The binder covers a largely nonpolar surface on TrmB, a sugar-specific transcriptional regulator from Haloferacales. The surface consists of one face of a helix, the end of a nearby helix and the adjoining loops, with charged side chains at its margins. All structures and binding effects described here are computed, and none has been measured.

Target sequence: MQQTVPTIEVPGELNSPAAKLVYLYLTTHDGASITDLQDGLEMKKISLYSILGTLSKRGFVRQDEERYHIAN

Starting binder, an 89-residue minibinder: PSKRERLDEARRLLGGRMPDSPDDIIDQYMRVADLLAPFLPGPARLIKSILRDARRMAKNARGDSDIIDAAKMYRRVINLIRKLLVANQ

Structure prediction before any mutation:
């Protein structure tokens, strides 16, 4: 499956600096688990789950089993 | 300049001595983001947005925990940029 980075609608629509970091990580990696994000960003899992939930609700991120990806 | 030339320049900027101040470090990484922008426009714009947030957080800091939070923010984005450059070698 070809991974293409979708056009990032302005990161400024993400008001949280932490959300911007998570989104940046996902745009520059081929999917990530919660552990990958925790290790790569040095953020607590509870914070990551909250951020990923919000990003998913807004359509920026999708989850495939245990991996998170930029939504197409 | 070509994508390869831009990546080489970014690596050269980051291969030298670390700047002495946080503002100079942030400015250096702003320049790296500008070098990446033609072939990574979304990531480059996001990187610059995070760096601006980190600078603002440092300027608005009211105590040690705020200063630590600002330092964590720019360190995280810097680490991602460095990994991005390694991945594109």
């Amino acid at each position: 499956m070809q991974q293409t980075v979708p056009t990032i609608e302005v990161p400024g629509e993400l008001n949280s600096p932490a959300a911007k970091l998570v989104y940046l990580y996902l745009t520059t990696h081929d999917g990530a688990s919660i552990t990958d994000l925790q290790d790569g960003l040095e953020m607590k899992k509870i914070s990551l789950y909250s951020i990923l939930g919000t990003l998913s609700k807004r359509g920026f991120v999708r989850q495939d089993e245990e991996r998170y990806h930029i939504a197409n | 300049p070509s994508k390869r030339e831009r990546l080489d320049e970014a690596r050269r900027l980051l291969g030298g001595r670390m700047p002495d101040s946080p503002d100079d470090i942030i400015d250096q990484y702003m320049r790296v983001a500008d070098l990446l922008a033609p072939f990574l426009p979304g990531p480059a714009r996001l990187i610059k947005s995070i760096l601006r947030d980190a600078r603002r957080m440092a300027k608005n800091a009211r105590g040690d925990s705020d200063i630590i939070d600002a330092a964590k923010m720019y360190r995280r984005v810097i680490n991602l940029i460095r990994k991005l450059l390694v991945a594109n070698q």

The binder's third helix lies along target P17, K20, L21, Y23 and L24, while its fourth reaches across to target Y25, T28, L41 and E42. Mutated positions always refer to the binder, and each variant is built on and compared with the best design so far.

## Variant 1

The mutations are R to D at position 45, M to R at position 73 and R to F at position 82. Binder R45 grazes target I8 and P11, M73 rests on target P17 and L21, and R82 has no lasting partner on the target. The prediction: a much worse binder.

D45 and F82 make no persistent contact, and R73 only brushes target L21. A charged group may be a poor substitute for methionine on this nonpolar patch, though the combination leaves the cause uncertain.

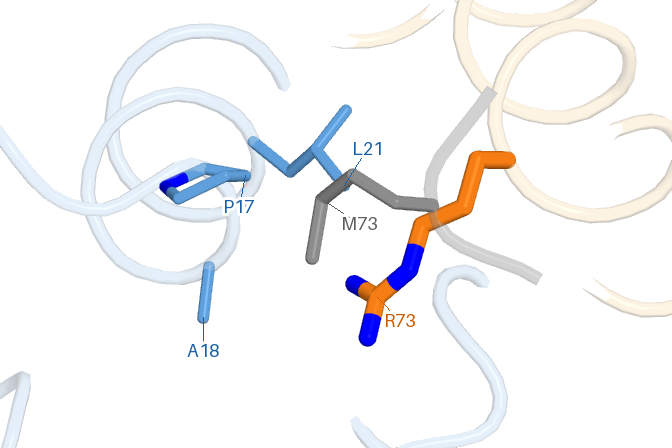
M to R at binder position 73, with the old side chain gray, the new one orange and target P17, A18 and L21 blue. In every panel, a dashed line is a polar contact in that particular model; a bond that most other predictions lack is treated as absent in the text.

## Variant 2

D to S at position 24, in the binder's second helix and without target contacts, accompanies M to R at position 73, which sits on target P17 and L21. Following these mutations, the modelled complex shows severely impaired binding.

Neither new residue engages the target, the binder shifts, and its L80 leaves target L41. Losing the methionine may loosen the wider interface.

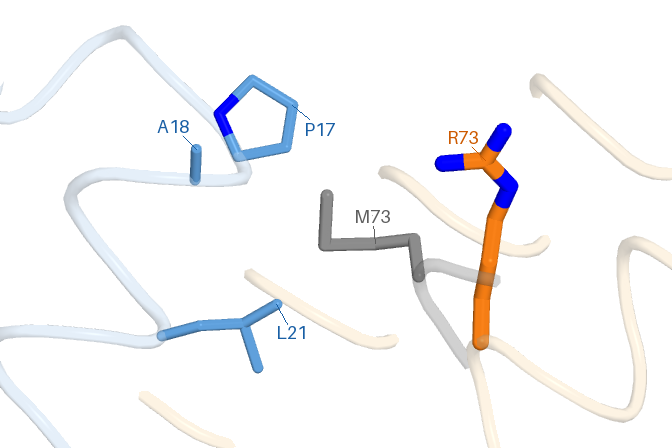
M to R at binder position 73, beside target P17, A18 and L21.

## Variant 3

Y to Q at position 29, another second-helix residue that does not engage the target, joins M to R at position 73, over target P17 and L21. The pair is expected to lower affinity sharply.

R73 keeps target P17 but not L21. Binder R76 loses its hydrogen bond to the backbone of target E42, and binder L80 loses target L41. The disturbance seems to spread along the fourth helix.

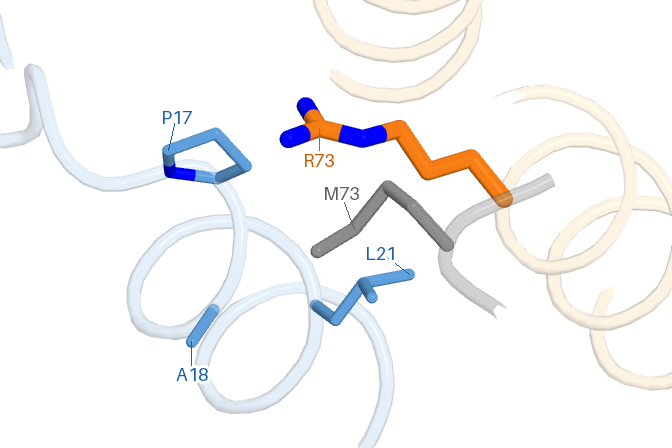
M to R at binder position 73, near target P17, A18 and L21.

## Variant 4

P to I at position 43 replaces a third-helix proline that skims target L24, T27 and T28. M to R at position 73 again replaces the partner of target P17 and L21. The variant is predicted to bind far less avidly than the best design so far.

I43 lightly touches target I8, L24 and T27, while R73 retains only target P17. The recurring arginine is the likelier cause, since the contacts at position 43 stay marginal.

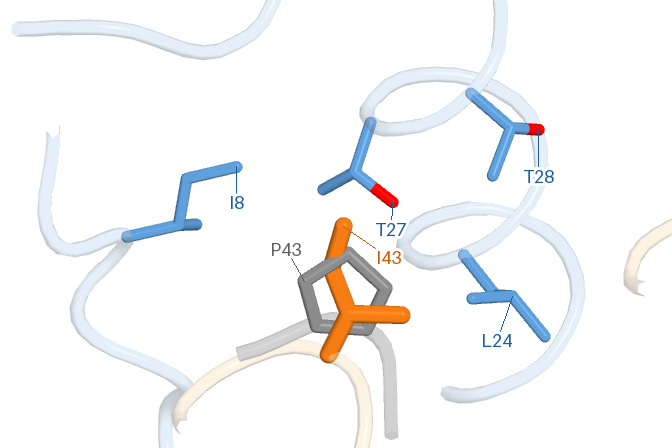
P to I at binder position 43, with target I8, L24, T27 and T28.

## Variant 5

This variant carries G to D at position 42, R to A at position 75 and V to E at position 77. Binder G42 grazes target I8, R75 forms a salt bridge with target E42, and V77 brushes target L21 and L24. Should these mutations be made, recognition of the target is expected to deteriorate greatly.

The binder cannot be placed reliably. Alanine cannot form the salt bridge, and glutamate would bring a charge close to the target's leucines, so either might contribute.

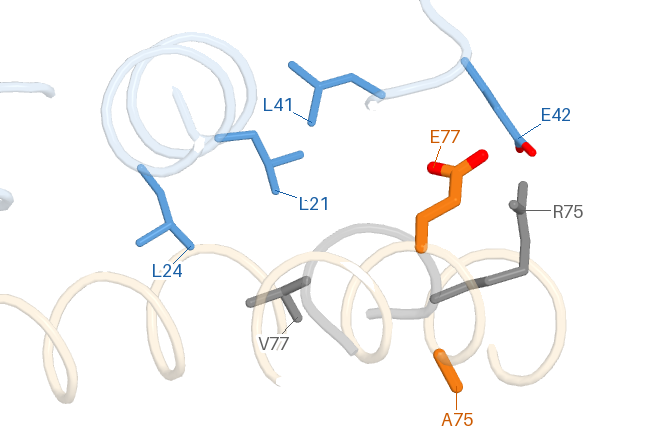
V to E at binder position 77 and R to A at position 75, laid onto the earlier design's pose, with target L21, L24, L41 and E42.

## Variant 6

The mutations are R to I at position 45, I to M at position 50 and R to S at position 76. Binder R45 skims target I8 and P11, and I50 nestles against target K20, L21 and L24. R76 lies on target L21 and L41 and hydrogen-bonds to the backbone of L41 and E42. On this prediction, the mutations would make binding much weaker.

No dependable arrangement emerges. Serine is probably too short to reach the target's backbone, and flexible methionine may fit less snugly than isoleucine.

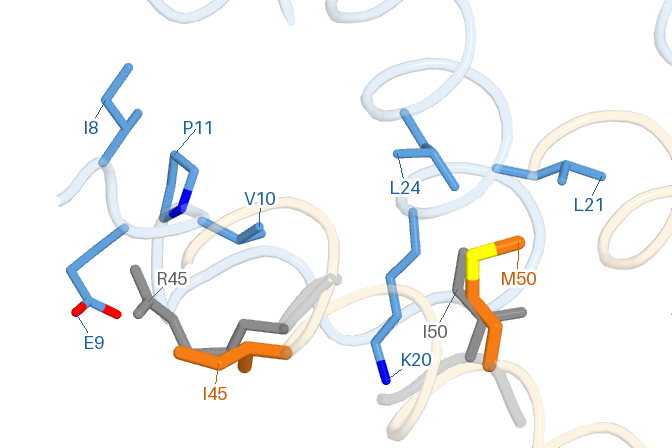
I to M at binder position 50 and R to I at position 45, with target I8, V10, P11, K20, L21 and L24.

## Variant 7

R to E at position 45, L to I at position 46 and V to E at position 77 are combined. Binder L46 rests against target K20, Y23 and L24, while R45 grazes target I8 and P11 and V77 grazes target L21 and L24. The computed result: a far poorer binder.

The geometry of the complex is uncertain. Glutamate at position 77 may again be unwelcome near leucines, and isoleucine, which branches closer to the backbone, may not reproduce the fit of L46.

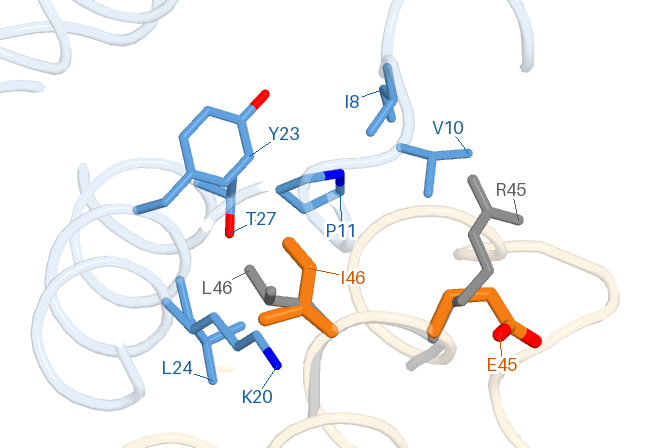
L to I at binder position 46 and R to E at position 45, with target I8, P11, K20, Y23 and L24.

## Variant 8

The mutations are G to E at position 42, L to F at position 46 and S to A at position 49. Binder G42 brushes target I8, L46 covers target K20, Y23 and L24, and S49 hydrogen-bonds to target K20. Following these changes, the complex shows heavily impaired binding in the prediction.

The binder finds no credible placement. Alanine lacks the hydroxyl that meets the target's lysine, and phenylalanine may crowd the space that leucine fills.

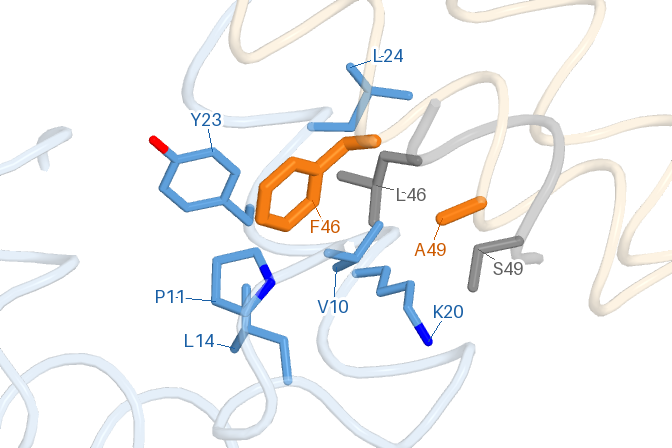
L to F at binder position 46 and S to A at position 49, with target K20, Y23 and L24.

## Variant 9

R to D at position 45 alters a light contact with target I8 and P11, and R to L at position 75 alters the salt-bridge partner of target E42. These mutations are expected to reduce affinity substantially.

D45 skims target V10, and L75 does not hold onto the target. Binder P43 settles onto target T28, but binder R76 loses its nonpolar contact with target L41. The missing salt bridge is a plausible cause, although the aspartate may also matter.

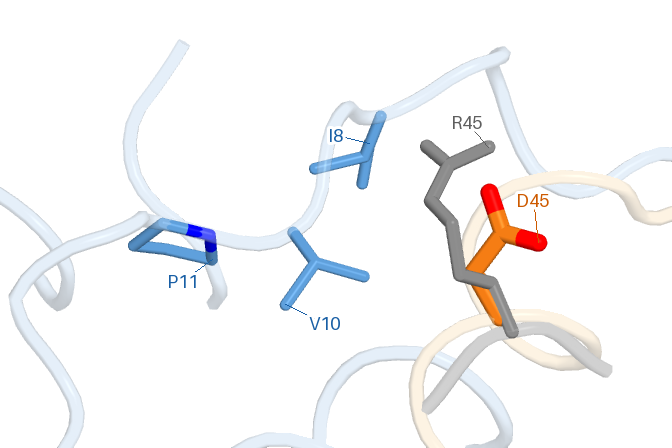
R to D at binder position 45, with target I8, V10 and P11.

## Variant 10

R to D at position 45, beside target I8 and P11, is paired with M to R at position 73, on target P17 and L21. The variant is predicted to bind much less avidly than the best design so far.

Its position on the target is unresolved. This is variant 1 without the change at position 82, so that phenylalanine is not needed for a large loss.

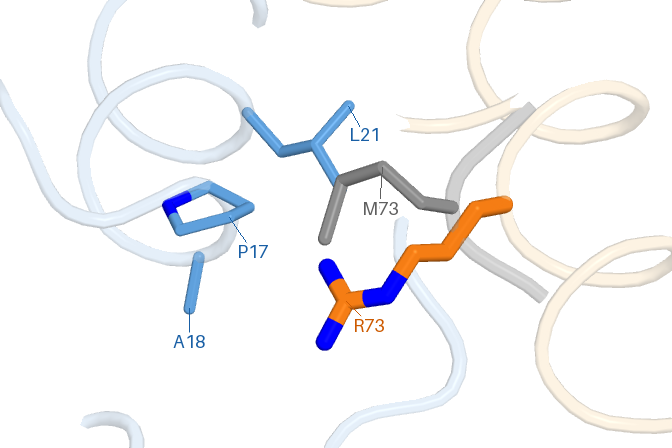
M to R at binder position 73, with target P17, A18 and L21.

## Variant 11

The mutations are D to T at position 53, R to H at position 76 and L to M at position 80. Binder D53 touches target P17 and forms a salt bridge with target K20. R76 lies on target L21 and L41 and bonds to the backbone of L41 and E42, while L80 covers target L24, Y25 and L41. With these mutations, predicted recognition deteriorates markedly.

No trustworthy model of the complex results. Threonine lacks the charge and histidine the reach of the original residues, so polar anchors on both helices are probably lost.

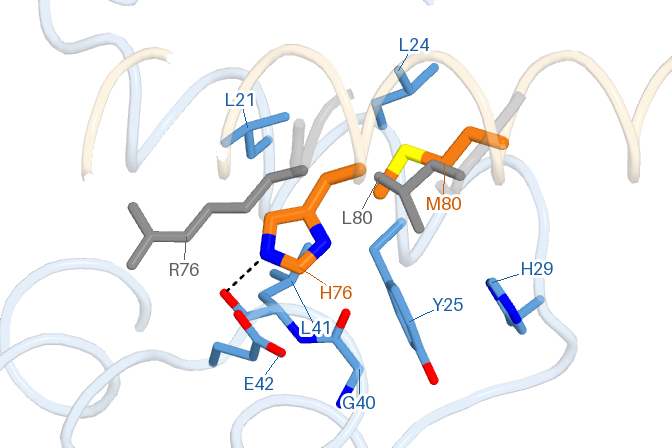
R to H at binder position 76 and L to M at position 80, with target L21, L24, Y25, L41 and E42.

## Variant 12

P to Y at position 43, I to L at position 47 and L to F at position 80 all surround target L24. Binder P43 skims it along with target T27 and T28, I47 leans on it, and L80 covers it along with target Y25 and L41. On this prediction, binding would become far weaker.

Y43 presses on target L24, T27 and T28 and hydrogen-bonds to the backbone of T27. L47 keeps target L24, F80 trades target L41 for T28, and binder V77 closes on target L21. These contacts do not explain the loss, although two new rings in one area could introduce strain.

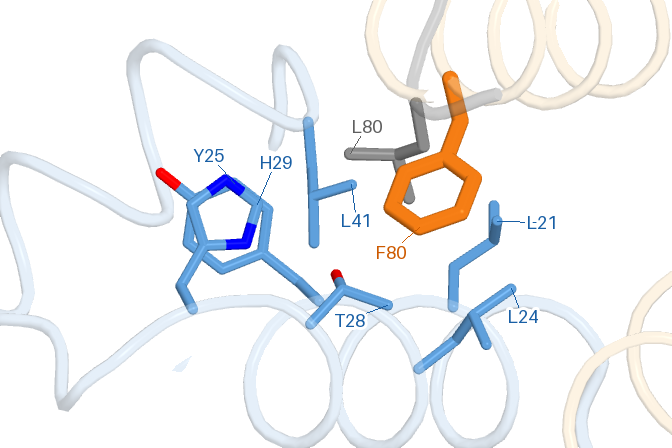
L to F at binder position 80, with target L21, L24, Y25, T28 and L41.

## Variant 13

P to I at position 43, which grazes target L24, T27 and T28, comes with Y to I at position 74, a fourth-helix residue without lasting target contact. The prediction: a better binder. Both mutations are carried forward in the new best design so far.

I43 grazes the same residues and I74 stays clear of the target, so the contacts offer no explanation. An effect on the binder's own fold is possible. Isoleucine at position 43 also appears in variant 4, which strengthens the suspicion against R73 there.

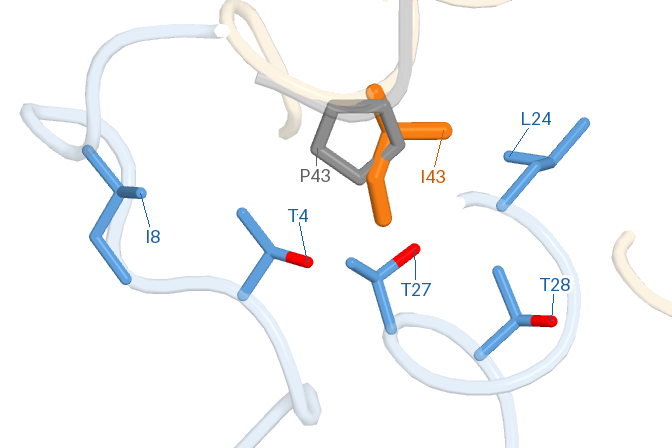
P to I at binder position 43, near target I8, L24, T27 and T28.

## Variant 14

On this new background, the mutations are R to D at position 45, which now skims target I8, E9 and V10, and M to R at position 73, which rests on target P17 and L21. The modelled complex shows greatly impaired binding.

D45 loses touch with the target, and R73 keeps only target P17. Binder K83 gains target H29, while binder L46 loses target V10. Poorer cover for target L21 is again a likely factor, and aspartate might also be repelled by target E9.

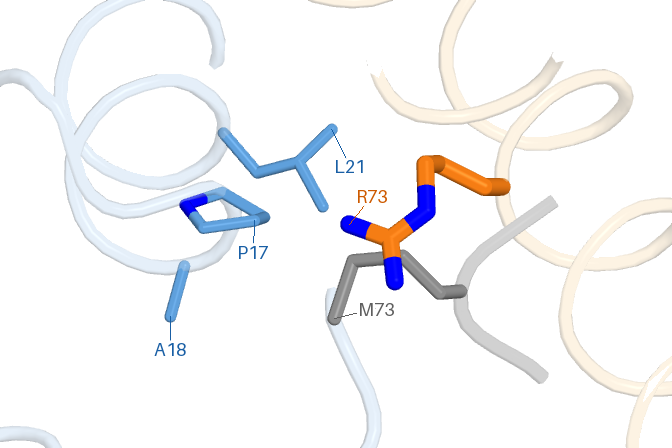
M to R at binder position 73, next to target P17, A18 and L21.

## Variant 15

The mutations are F to L at position 39, R to Y at position 45 and L to F at position 80. Binder F39, in the second helix, has no target partner, R45 grazes target I8, E9 and V10, and L80 covers target L24, Y25 and L41. Together they are expected to raise affinity, and all three are carried forward in the new best design so far.

L39 and Y45 make no sustained contact, while F80 spans target L24, Y25 and T28. Binder I43 now sits firmly on target L24 and T28, and binder M73 adds target A18, although binder I47 and I50 release target L24. The ring may help reseat the helices, but its presence in variant 12 suggests that any benefit depends on its neighbours.

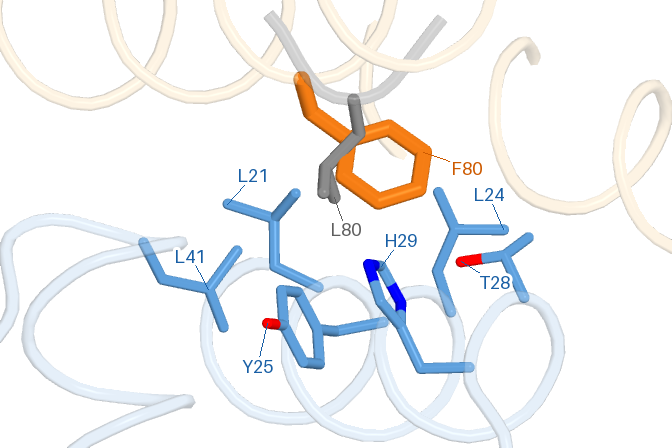
L to F at binder position 80, among target L21, L24, Y25, T28 and L41.

## Variant 16

Y to D at position 45, which no longer engages the target, accompanies M to R at position 73, now on target P17, A18 and L21. The variant is predicted to bind far less avidly than the best design so far.

The binder cannot be positioned with confidence. As on the earlier backgrounds, the nonpolar patch appears to suit methionine better than arginine.

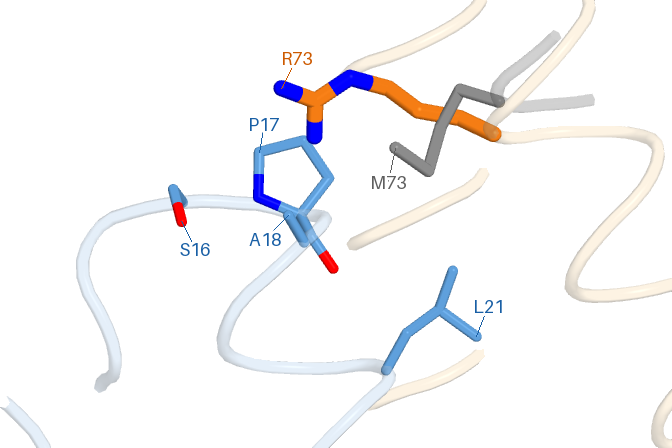
M to R at binder position 73, laid onto the earlier design's pose, with target S16, P17, A18 and L21.

## Variant 17

The mutations are Y to F at position 45, L to I at position 46 and L to V at position 84. Binder Y45 lacks a target partner, L46 rests on target L24, and L84 brushes target T28. Should they be made, recognition is expected to deteriorate sharply despite the conservative chemistry.

The binding geometry is again undetermined. Isoleucine and valine both branch near the backbone and favor helices less than leucine, which might disturb the fit.

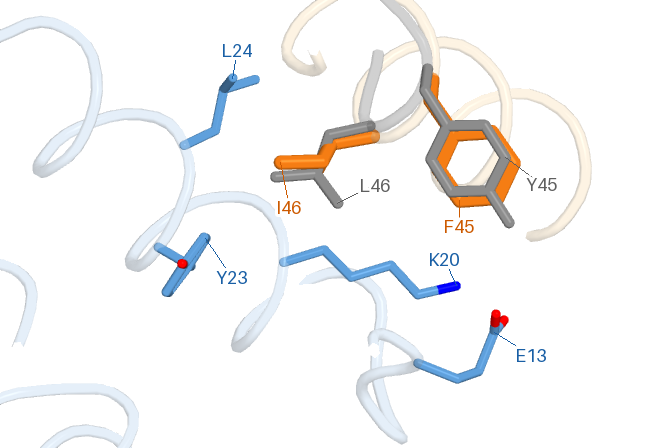
L to I at binder position 46 and Y to F at position 45, laid onto the earlier design's pose, with target E13, K20, Y23 and L24.

## The final design and what the target wants

Variant 15 is the best design overall, with a confidently modelled interface and better predicted binding than the start. It carries L39, I43, Y45, I74 and F80.

Final sequence: PSKRERLDEARRLLGGRMPDSPDDIIDQYMRVADLLAPLLPGIAYLIKSILRDARRMAKNARGDSDIIDAAKMIRRVINFIRKLLVANQ

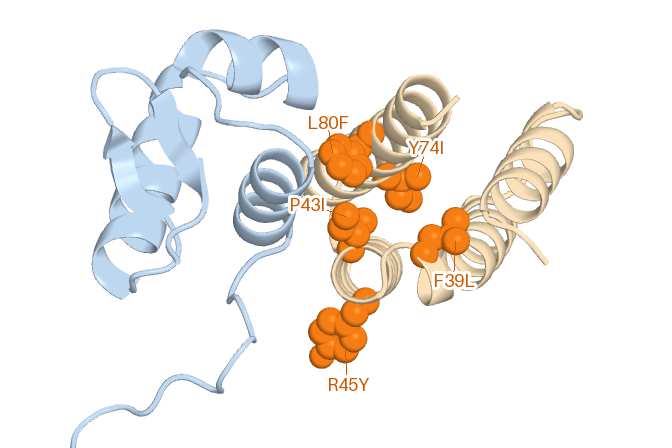
The whole final complex, with the target pale blue, the binder pale orange and the side chains that differ from the start as orange spheres.

The predictions favor a nonpolar centre held by polar contacts at its edges. Binder M73 covers target P17, A18 and L21, and binder I50 meets target K20 and L21. Binder I43, L46 and F80 gather around target L24, with I43 and F80 extending to T28 and F80 to Y25. At one edge, the hydroxyl of binder S49 and the acid of D53 engage target K20. At the other, binder R75 pairs with target E42, and R76 lies across target L21 and M43 while hydrogen-bonding to the backbone of L41 and E42.

The predictions most consistently disfavor arginine at binder position 73. They also disfavor variants with acids at positions 42, 45 or 77, with isoleucine or phenylalanine at 46, or with the polar anchors replaced. No mutation is tested alone, so these preferences remain inferences from combinations, and added contacts do not by themselves ensure better predicted binding.